Nanobody variants against a YCII-related domain-containing protein

A phenylalanine sits on a helix of the target, with a glycine as its next neighbor and a methionine and a proline close by in space. The target is a YCII-related domain-containing protein from the Terrabacteria group, possibly a single domain of it, and the binder is a nanobody (VHH). All structures and binding effects here are computed estimates, and none has been tested by experiment.

Target sequence: MPSWIYLLHPPRPDFAATMTDEESTVFGEHFAYLQQLLADGVLVLAGPTLGTVNTGIAVFEAPDEAAARAVMEADPTIVHGVVTGELREMRVSLLRGRD

Starting nanobody: DVQLVESGGGLVQAGGSLRLSCAASGFTFSKYIMYWGRQAPGKGREWVSGIGPKGTFTAYASSVKGRFTISRDNAKNTLYLQMNNLKPEDTALYYCAKFTVEPNFQYYESWGQGTQVTVSS

A model of the two together, with the target as the first chain:
């Protein structure tokens, strides 16, 4: 099964510290979406970078680019236009517990 | 201590309606995002609907959009879920949750014990 990463780019540098009520509510839905992907065996790992720039990442499995793009585009932060997304195919060369 | 007590569940025929309530205490209700989730027997948890602290922003899972309406009354510290046009697949334990995302992206959830909704065909 091919592996993919999607990146979620925050709309501004201080996003984490300045989220509006609307943005925070969307992130509640986003967190639940990621939990579902994990429970379904799709998600390998997810989380943001910390510090000044908080780039979200999600590493996951999908059979092809169209399926992978559907996974990224269904993320509530993309659906509600809170962040912008970037999708790339990747190779998981090492994974703790597998290797 | 945070307490969330759900009520309003029951047995209803397909096509029917129910209104769920969640009484909140132990925190300043009006400061927090709230959501409804559900869990069917043998299934994982499913996020159903969320509402911002002021009640001006709402969001719904695609499976319930157009049928369910989330609302809150901050004066009564109560969260609601109006469920219309119920289907057998809506059968689940419904729970409310208090949600927080911290600036360091640490997520916190507190949730109630739930109220059972059973939809017969």
């Amino acid at each position: 099964m091919p592996s993919w990463i999607y990146l979620l780019h925050p709309p501004r540098p201080d996003f984490a510290a300045t989220m509006t009520d609307e943005e925070s509510t969307v992130f509640g839905e986003h967190f639940a979406y990621l939990q579902q992907l994990l429970a379904d065996g799709v998600l390998v790992l997810a989380g943001p970078t910390l510090g000044t720039v908080n780039t979200g990442i999600a590493v996951f499995e999908a059979p092809d680019e169209a399926a992978a793009r559907a996974v990224m585009e269904a993320d509530p932060t993309i659906v509600h236009g809170v962040v912008t997304g970037e999708l790339r195919e990747m190779r998981v060369s090492l994974l703790r517990g597998r290797d | 201590d945070v307490q969330l007590v759900e009520s309003g569940g029951g047995l209803v025929q397909a096509g029917g309606s129910l209104r769920l309530s969640c009484a909140a205490s132990g925190f300043t209700f009006s400061k927090y995002i709230m959501y409804w989730g559900r869990q069917a027997p043998g299934k994982g948890r499913e996020w159903v609907s969320g509402i911002g602290p002021k009640g001006t922003f709402t969001a719904y899972a695609s499976s319930v959009k157009g049928r369910f309406t989330i609302s809150r009354d901050n004066a009564k510290n109560t969260l609601y879920l109006q469920m219309n046009n119920l289907k057998p697949e809506d059968t689940a334990l419904y729970y409310c949750a208090k949600f927080t995302v911290e600036p360091n992206f640490q997520y916190y959830e507190s949730w109630g014990q739930g109220t059972q909704v059973t939809v017969s065909s």

Numbering runs sequentially along each chain and follows no antibody scheme. The phenylalanine is target Phe27, and the starting model lays all three of the nanobody's binding loops (CDR1, CDR2 and CDR3) on or around its helix. Every swap is made in the binder, and each variant is compared with the incumbent, the best design so far.

1. Glycine 52 goes to arginine in CDR2 and phenylalanine 99 to tyrosine in CDR3. Gly52 grazes target Thr25, while Phe99 rests on target Phe27, Gly28 and Phe31. Modeling suggests that the pair loosens binding relative to the starting design, and it yields no reliable pose. A long charged chain may crowd the helix, or a hydroxyl may suit the nonpolar patch poorly, but the two effects cannot be separated.

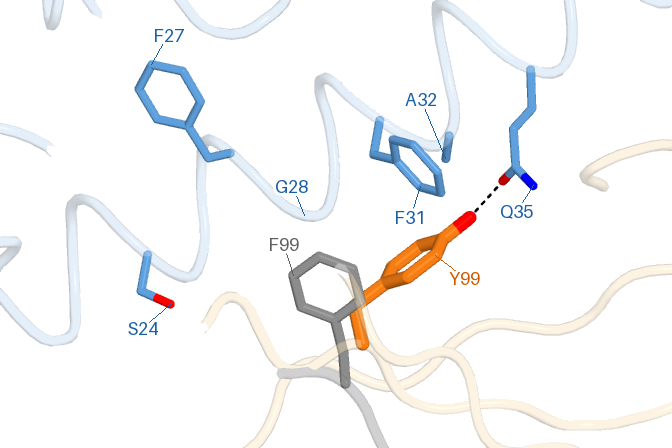
Phenylalanine 99 to tyrosine near target Phe27, Gly28 and Phe31, with the old side chain gray, the new one orange and target residues blue. Each close-up shows one of several predicted models, with close polar atoms joined by dashes; the text counts only contacts that most of the models share.

2. Glycine 50, a CDR2 residue in light contact with target Thr25, goes to glutamate. Predicted binding worsens, and the start remains the incumbent. The variant's placement is uncertain. Glutamate plausibly needs more room than this spot offers, and it brings negative charge toward a helix that already carries target Glu29.

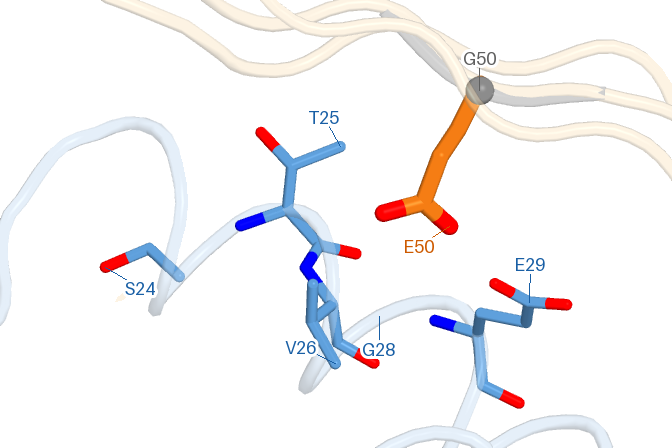
Glycine 50 to glutamate, laid onto the earlier design's pose, near target Thr25, Gly28 and Glu29.

3. Phenylalanine 99 goes to valine and phenylalanine 105 to arginine, both in CDR3. Phe99 covers target Phe27, Gly28 and Phe31, and Phe105 sits among target Ala16, Met19, Phe27, Pro48 and Asn54. Computationally, this variant binds unfavorably compared with the incumbent, and its contacts cannot be read with confidence. Valine may fall short of the helix, and arginine would put a charge into a mostly hydrophobic pocket.

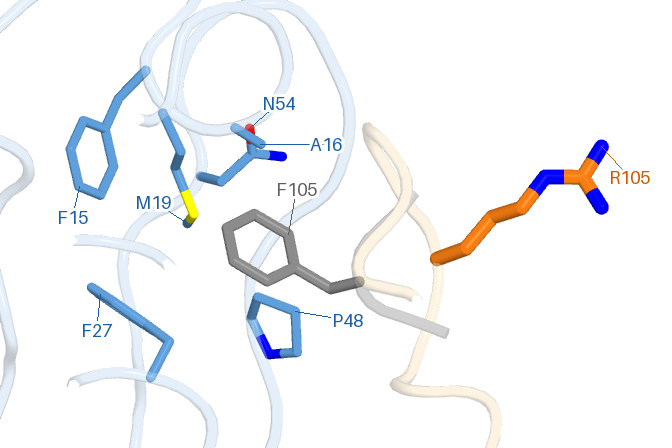
Phenylalanine 105 to arginine among target Ala16, Met19, Phe27 and Pro48.

4. Tyrosine 35 goes to phenylalanine in CDR1 and phenylalanine 99 to leucine. Tyr35 has no consistent target contact, and Phe99 lies against target Phe27, Gly28 and Phe31. Predicted recognition of the target is better, so both swaps carry forward. Leu99 leans on target Phe31, Phe35 brushes target Gln35, and the pose shifts. Binder Ile33 moves from target Ser24 and Thr25 to Gly28 and Glu29, about one helical turn, while binder Trp47 leaves target Glu29 and hydrogen bonds to target Gln35. The new seating may explain the gain, which cannot be assigned to either swap alone.

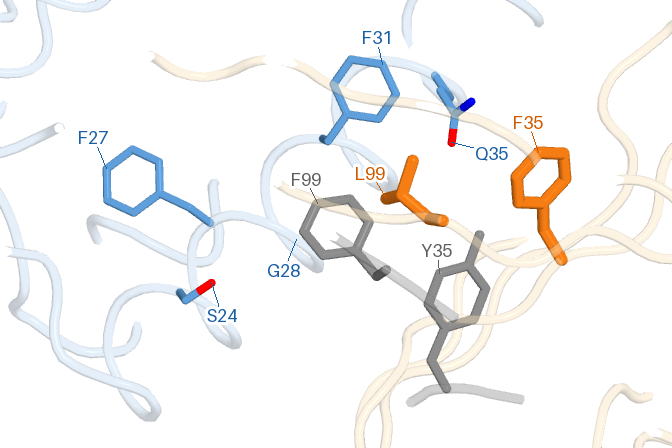
Phenylalanine 99 to leucine and tyrosine 35 to phenylalanine beside target Phe27, Phe31 and Gln35.

5. Isoleucine 33 goes to aspartate in CDR1 and tyrosine 107 to glycine in CDR3. Ile33 lies over target Gly28 and Glu29, and Tyr107 against target Phe31. Modeling suggests that these swaps greatly loosen binding versus the incumbent. No dependable pose emerges. Aspartate would set an acid beside target Glu29 and glycine would remove an aromatic partner of target Phe31, so either could be responsible.

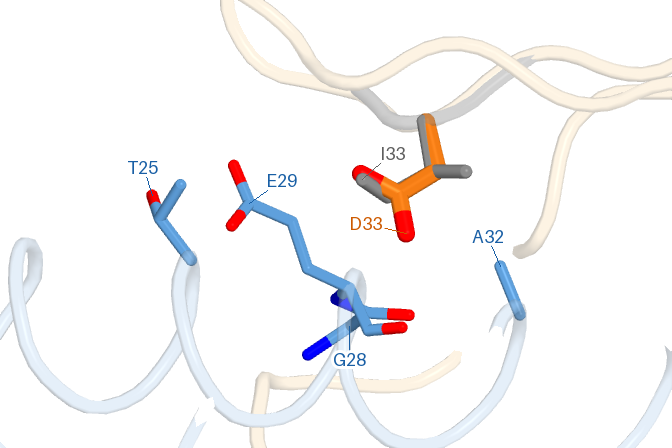
Isoleucine 33 to aspartate, laid onto the earlier design's pose, near target Gly28 and Glu29.

6. Phenylalanine 105 goes to valine and glutamate 109 to glutamine, both in CDR3. Phe105 occupies the pocket of target Phe15, Ala16, Met19, Phe27, Pro48 and Asn54, and Glu109 hydrogen bonds to target Gln35. Expected binding worsens sharply, and the model cannot place the variant reliably. Valine may be too short for the pocket, and neutral glutamine may be a weaker hydrogen bond acceptor than glutamate.

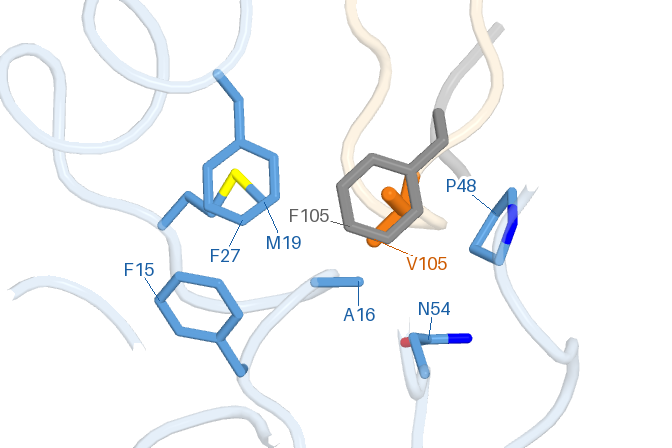
Phenylalanine 105 to valine among target Phe15, Met19, Phe27 and Pro48.

7. Glycine 52 goes to proline and tyrosine 107 to asparagine. Gly52 now just reaches target Glu29, while Tyr107 rests on target Phe31. Computationally, the variant binds far less favorably than the incumbent, with no trustworthy geometry to inspect. Proline could distort the CDR2 backbone, and a small polar asparagine is unlikely to replace a ring against target Phe31.

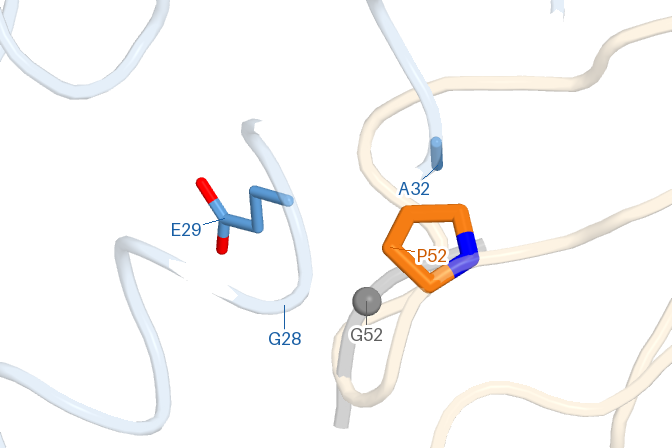
Glycine 52 to proline near target Gly28, Glu29 and Ala32.

8. Asparagine 104 goes to tyrosine and phenylalanine 105 to serine. In CDR3, Asn104 skims target Ala16 and Leu50, and Phe105 fills the pocket by target Met19, Phe27 and Pro48. Modeled recognition of the target is much poorer, and the pose is unresolved. Serine would probably leave the hydrophobic pocket largely empty, though the bulky tyrosine next door may contribute.

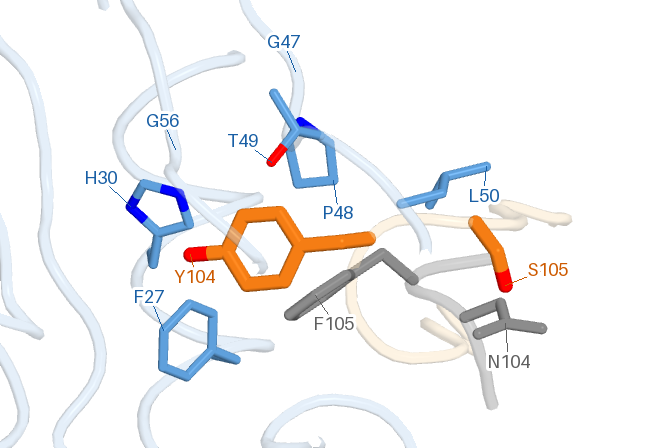
Phenylalanine 105 to serine and asparagine 104 to tyrosine, laid onto the earlier design's pose, near target Phe27, Pro48 and Leu50.

9. Phenylalanine 57 goes to tyrosine in CDR2, where the old ring lies against target Glu29, Ala32 and Pro76. Modeling suggests that this single swap loosens binding greatly, and it gives no credible pose. Since the only addition is a hydroxyl, the likely inference is that the tip of the ring has little room or no partner for a polar group.

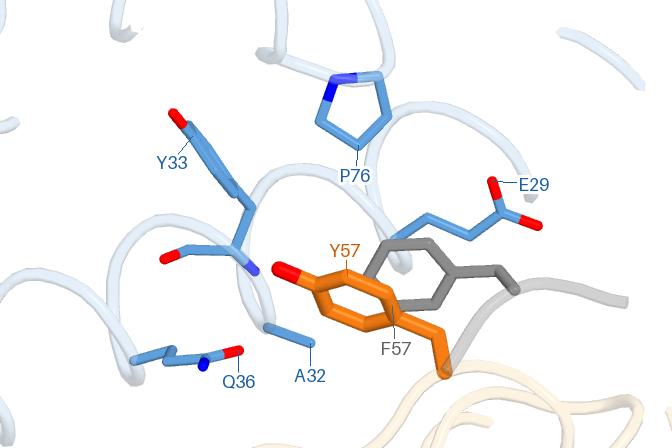
Phenylalanine 57 to tyrosine beside target Glu29, Ala32, Tyr33 and Pro76.

10. Alanine 59, whose methyl group in CDR2 meets target Gln36, goes to serine. Predicted binding worsens by a wide margin. Ser59 keeps no stable contact with the target, and the backbone of binder Tyr60 loses its hydrogen bond to target Gln36. A small nonpolar side chain seems to help seat this stretch of backbone against the helix.

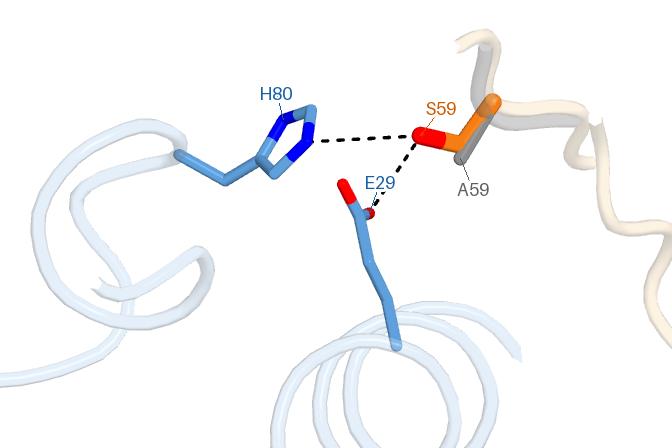
Alanine 59 to serine, with the old binder laid onto the new pose and target Glu29 and His80 drawn.

11. Phenylalanine 105 goes to leucine. The ring touches target Phe15, Ala16, Met19, Phe27, Pro48 and Asn54. Computationally, this variant binds far more favorably than the incumbent and replaces it. Leu105 keeps target Ala16, Met19, Phe27 and Pro48 while giving up Phe15 and Asn54. Binder Asn104 gains a backbone-to-backbone hydrogen bond with target Ala16, and binder Tyr107 gains a hydrogen bond to the backbone of target Phe27. Leucine probably fills the heart of the pocket while its smaller bulk lets CDR3 settle into bonding distance.

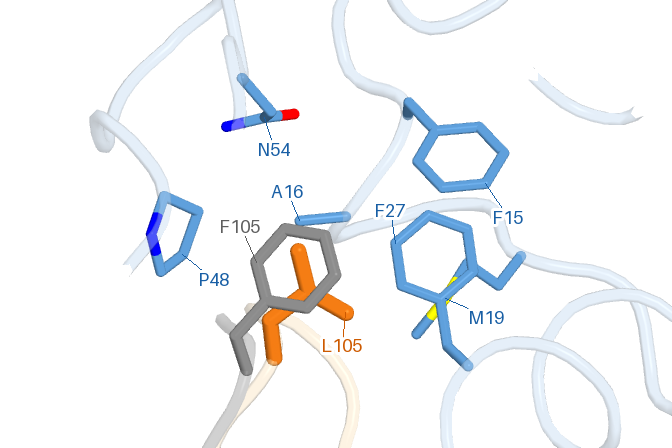
Phenylalanine 105 to leucine among target Ala16, Met19, Phe27 and Pro48.

12. Leucine 99, now lying on target Gly28 and Phe31, goes to methionine. Predicted recognition of the target is far poorer, and the variant finds no well-defined position. Both side chains are hydrophobic, so shape is the likelier cause: branched leucine may fit this shallow surface better than a longer, more flexible chain.

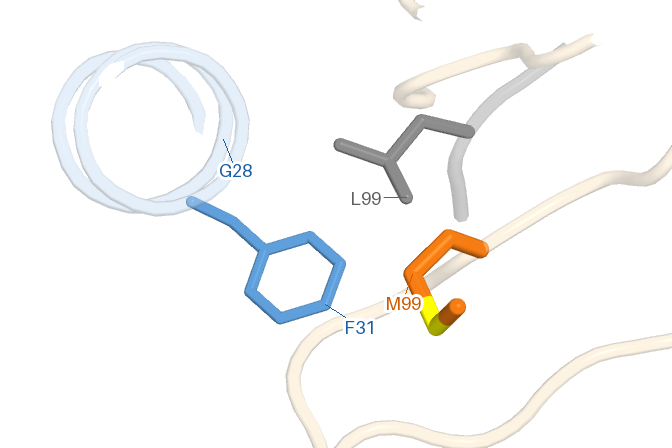
Leucine 99 to methionine beside target Gly28 and Phe31.

13. Phenylalanine 57 goes to tyrosine, this time in the incumbent carrying Leu105. Here the ring contacts target Tyr33 as well as Glu29, Ala32 and Pro76. Modeling suggests that the swap greatly loosens binding, and the pose is again unreliable. The same result in both backgrounds supports a local intolerance of the hydroxyl.

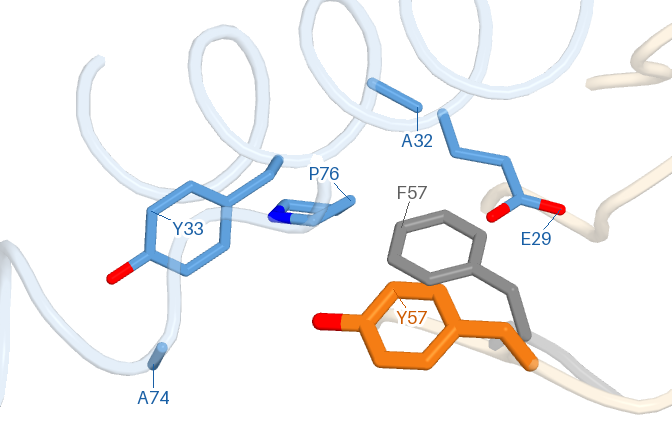
Phenylalanine 57 to tyrosine, laid onto the earlier design's pose, near target Tyr33, Ala74 and Pro76.

14. Phenylalanine 57 goes to proline and tyrosine 107 to histidine. Phe57 spans target Glu29, Ala32, Tyr33 and Pro76, while Tyr107 leans on target Phe31 and hydrogen bonds to the backbone of target Phe27. Computed binding worsens steeply, leaving no clear contacts to compare. Proline would remove the aromatic surface and constrain CDR2, and histidine may be too short to keep the hydrogen bond.

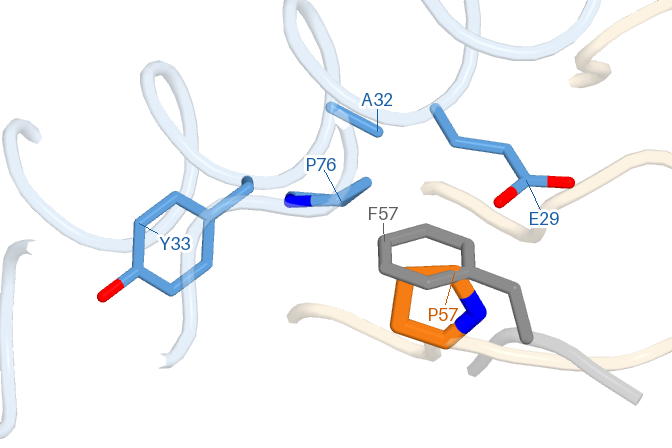
Phenylalanine 57 to proline beside target Glu29, Ala32, Tyr33 and Pro76.

15. Valine 101 goes to tryptophan in CDR3. The valine makes only glancing contact with target Met19, Ser24 and Gly28. Computationally, the variant binds much less favorably than the incumbent and cannot be positioned with confidence. Light contact need not mean much spare room, and the large indole probably collides with the helix.

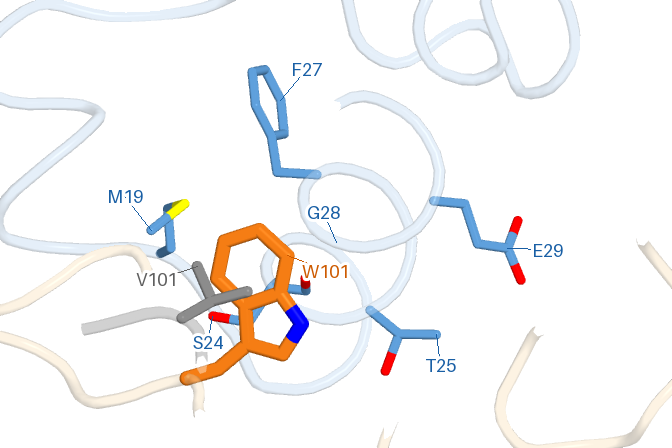
Valine 101 to tryptophan, laid onto the earlier design's pose, near target Met19, Ser24, Phe27 and Gly28.

16. Valine 101, at the edge of target Met19, Ser24 and Gly28, goes to isoleucine. Modeled recognition of the target is poorer, so valine stays. Ile101 reaches target Phe27, and binder Pro103 gains a backbone-to-backbone hydrogen bond with target Ala17, but the one between binder Asn104 and target Ala16 disappears. The extra carbon appears to nudge the loop, though the contacts alone do not explain why the exchange is unfavorable.

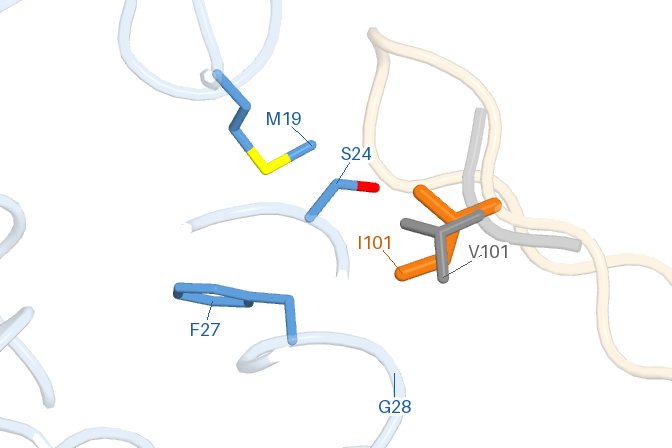
Valine 101 to isoleucine near target Met19, Ser24, Phe27 and Gly28.

17. Proline 53, which rests on target Thr25 from CDR2, goes to histidine. The modeled complex suggests that this loosens binding versus the incumbent. His53 still meets target Thr25, and binder Trp47 adds contact with target Ala39, so the contacts do not account for the loss. Proline's rigidity may help hold the loop in shape.

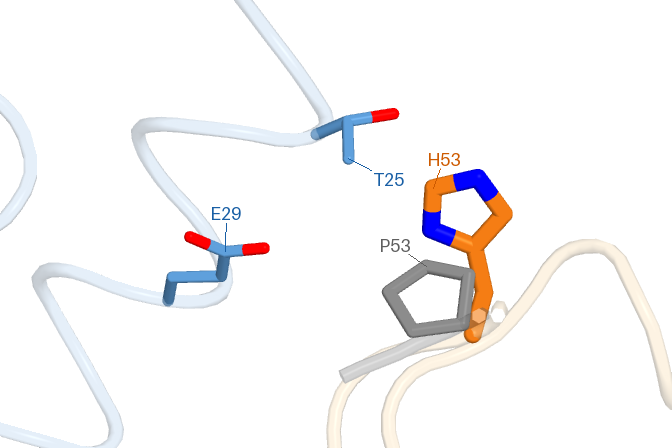
Proline 53 to histidine beside target Thr25 and Glu29.

18. Phenylalanine 35 goes to isoleucine in CDR1 and threonine 56 to aspartate in CDR2. Phe35 grazes target Gln35, and Thr56 has no lasting target contact. Predicted binding improves, and both swaps are kept. Ile35 touches target Gln35 just as lightly, binder Trp47 gains contact with target Ala39, and Asp56 sits near the like charge of target Glu29. That pairing would normally repel, and the Trp47 contact also appears in variant 17, so the contacts leave the gain unexplained and neither swap can take the credit.

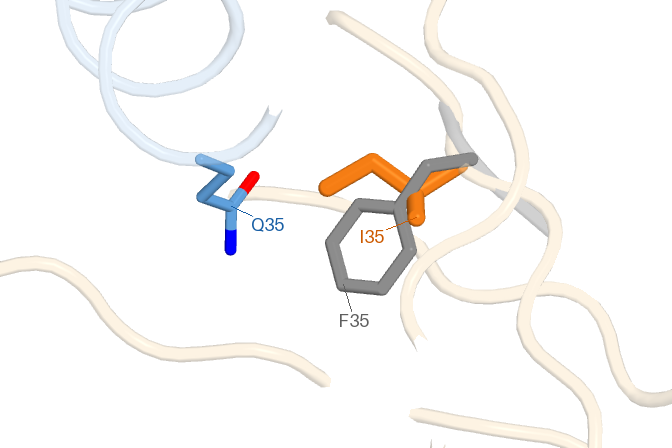
Phenylalanine 35 to isoleucine beside target Gln35.

Variant 18 is the overall best and is predicted to bind far better than the start. Its net swaps are tyrosine 35 to isoleucine, threonine 56 to aspartate, phenylalanine 99 to leucine and phenylalanine 105 to leucine, and its interface is modeled with confidence.

Final nanobody: DVQLVESGGGLVQAGGSLRLSCAASGFTFSKYIMIWGRQAPGKGREWVSGIGPKGDFTAYASSVKGRFTISRDNAKNTLYLQMNNLKPEDTALYYCAKLTVEPNLQYYESWGQGTQVTVSS

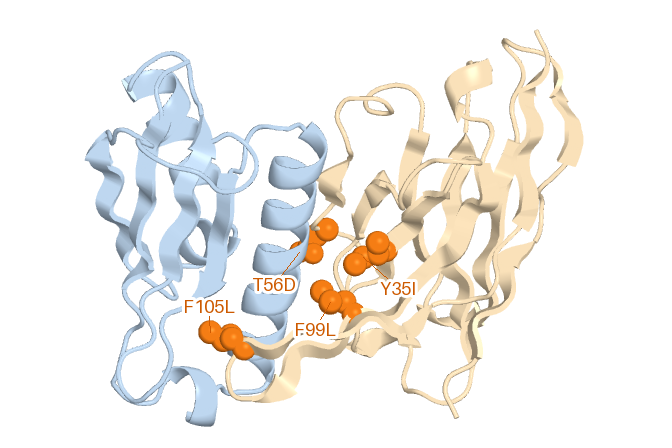
The whole final complex, with the target pale blue, the binder pale orange and side chains that differ from the start as orange spheres.

For this target, the predictions favor closely sized hydrophobic side chains along the helix and in the neighboring pocket. The clearest preference is leucine at binder position 105, against target Ala16, Met19, Phe27 and Pro48. Binder Ile33 and Leu99 cover the surface left open by target Gly28, with Leu99 and Tyr107 both meeting target Phe31. Binder position 57 favors phenylalanine against target Ala32, Tyr33 and Pro76, and position 59 favors alanine against target Gln36. Valine at 101 and proline at 53 outrank the replacements tried.

Hydrogen bonds surround this core in the favored model. Binder Asn104 and Tyr107 bond to the target backbone at Ala16 and Phe27, respectively. Binder Trp47 and Glu109 bond to target Gln35, and framework residues Tyr60 and Ser62 to target Gln36 and Asp40.

The predictions disfavor an added hydroxyl at binder position 57 or 59, methionine at 99, extra bulk at 101 and glutamate in place of Gly50. With less certainty, because the swaps come in pairs, they also argue against an acid at 33, arginine or proline at 52, a charged or short side chain at 105, and trading Tyr107 for something smaller.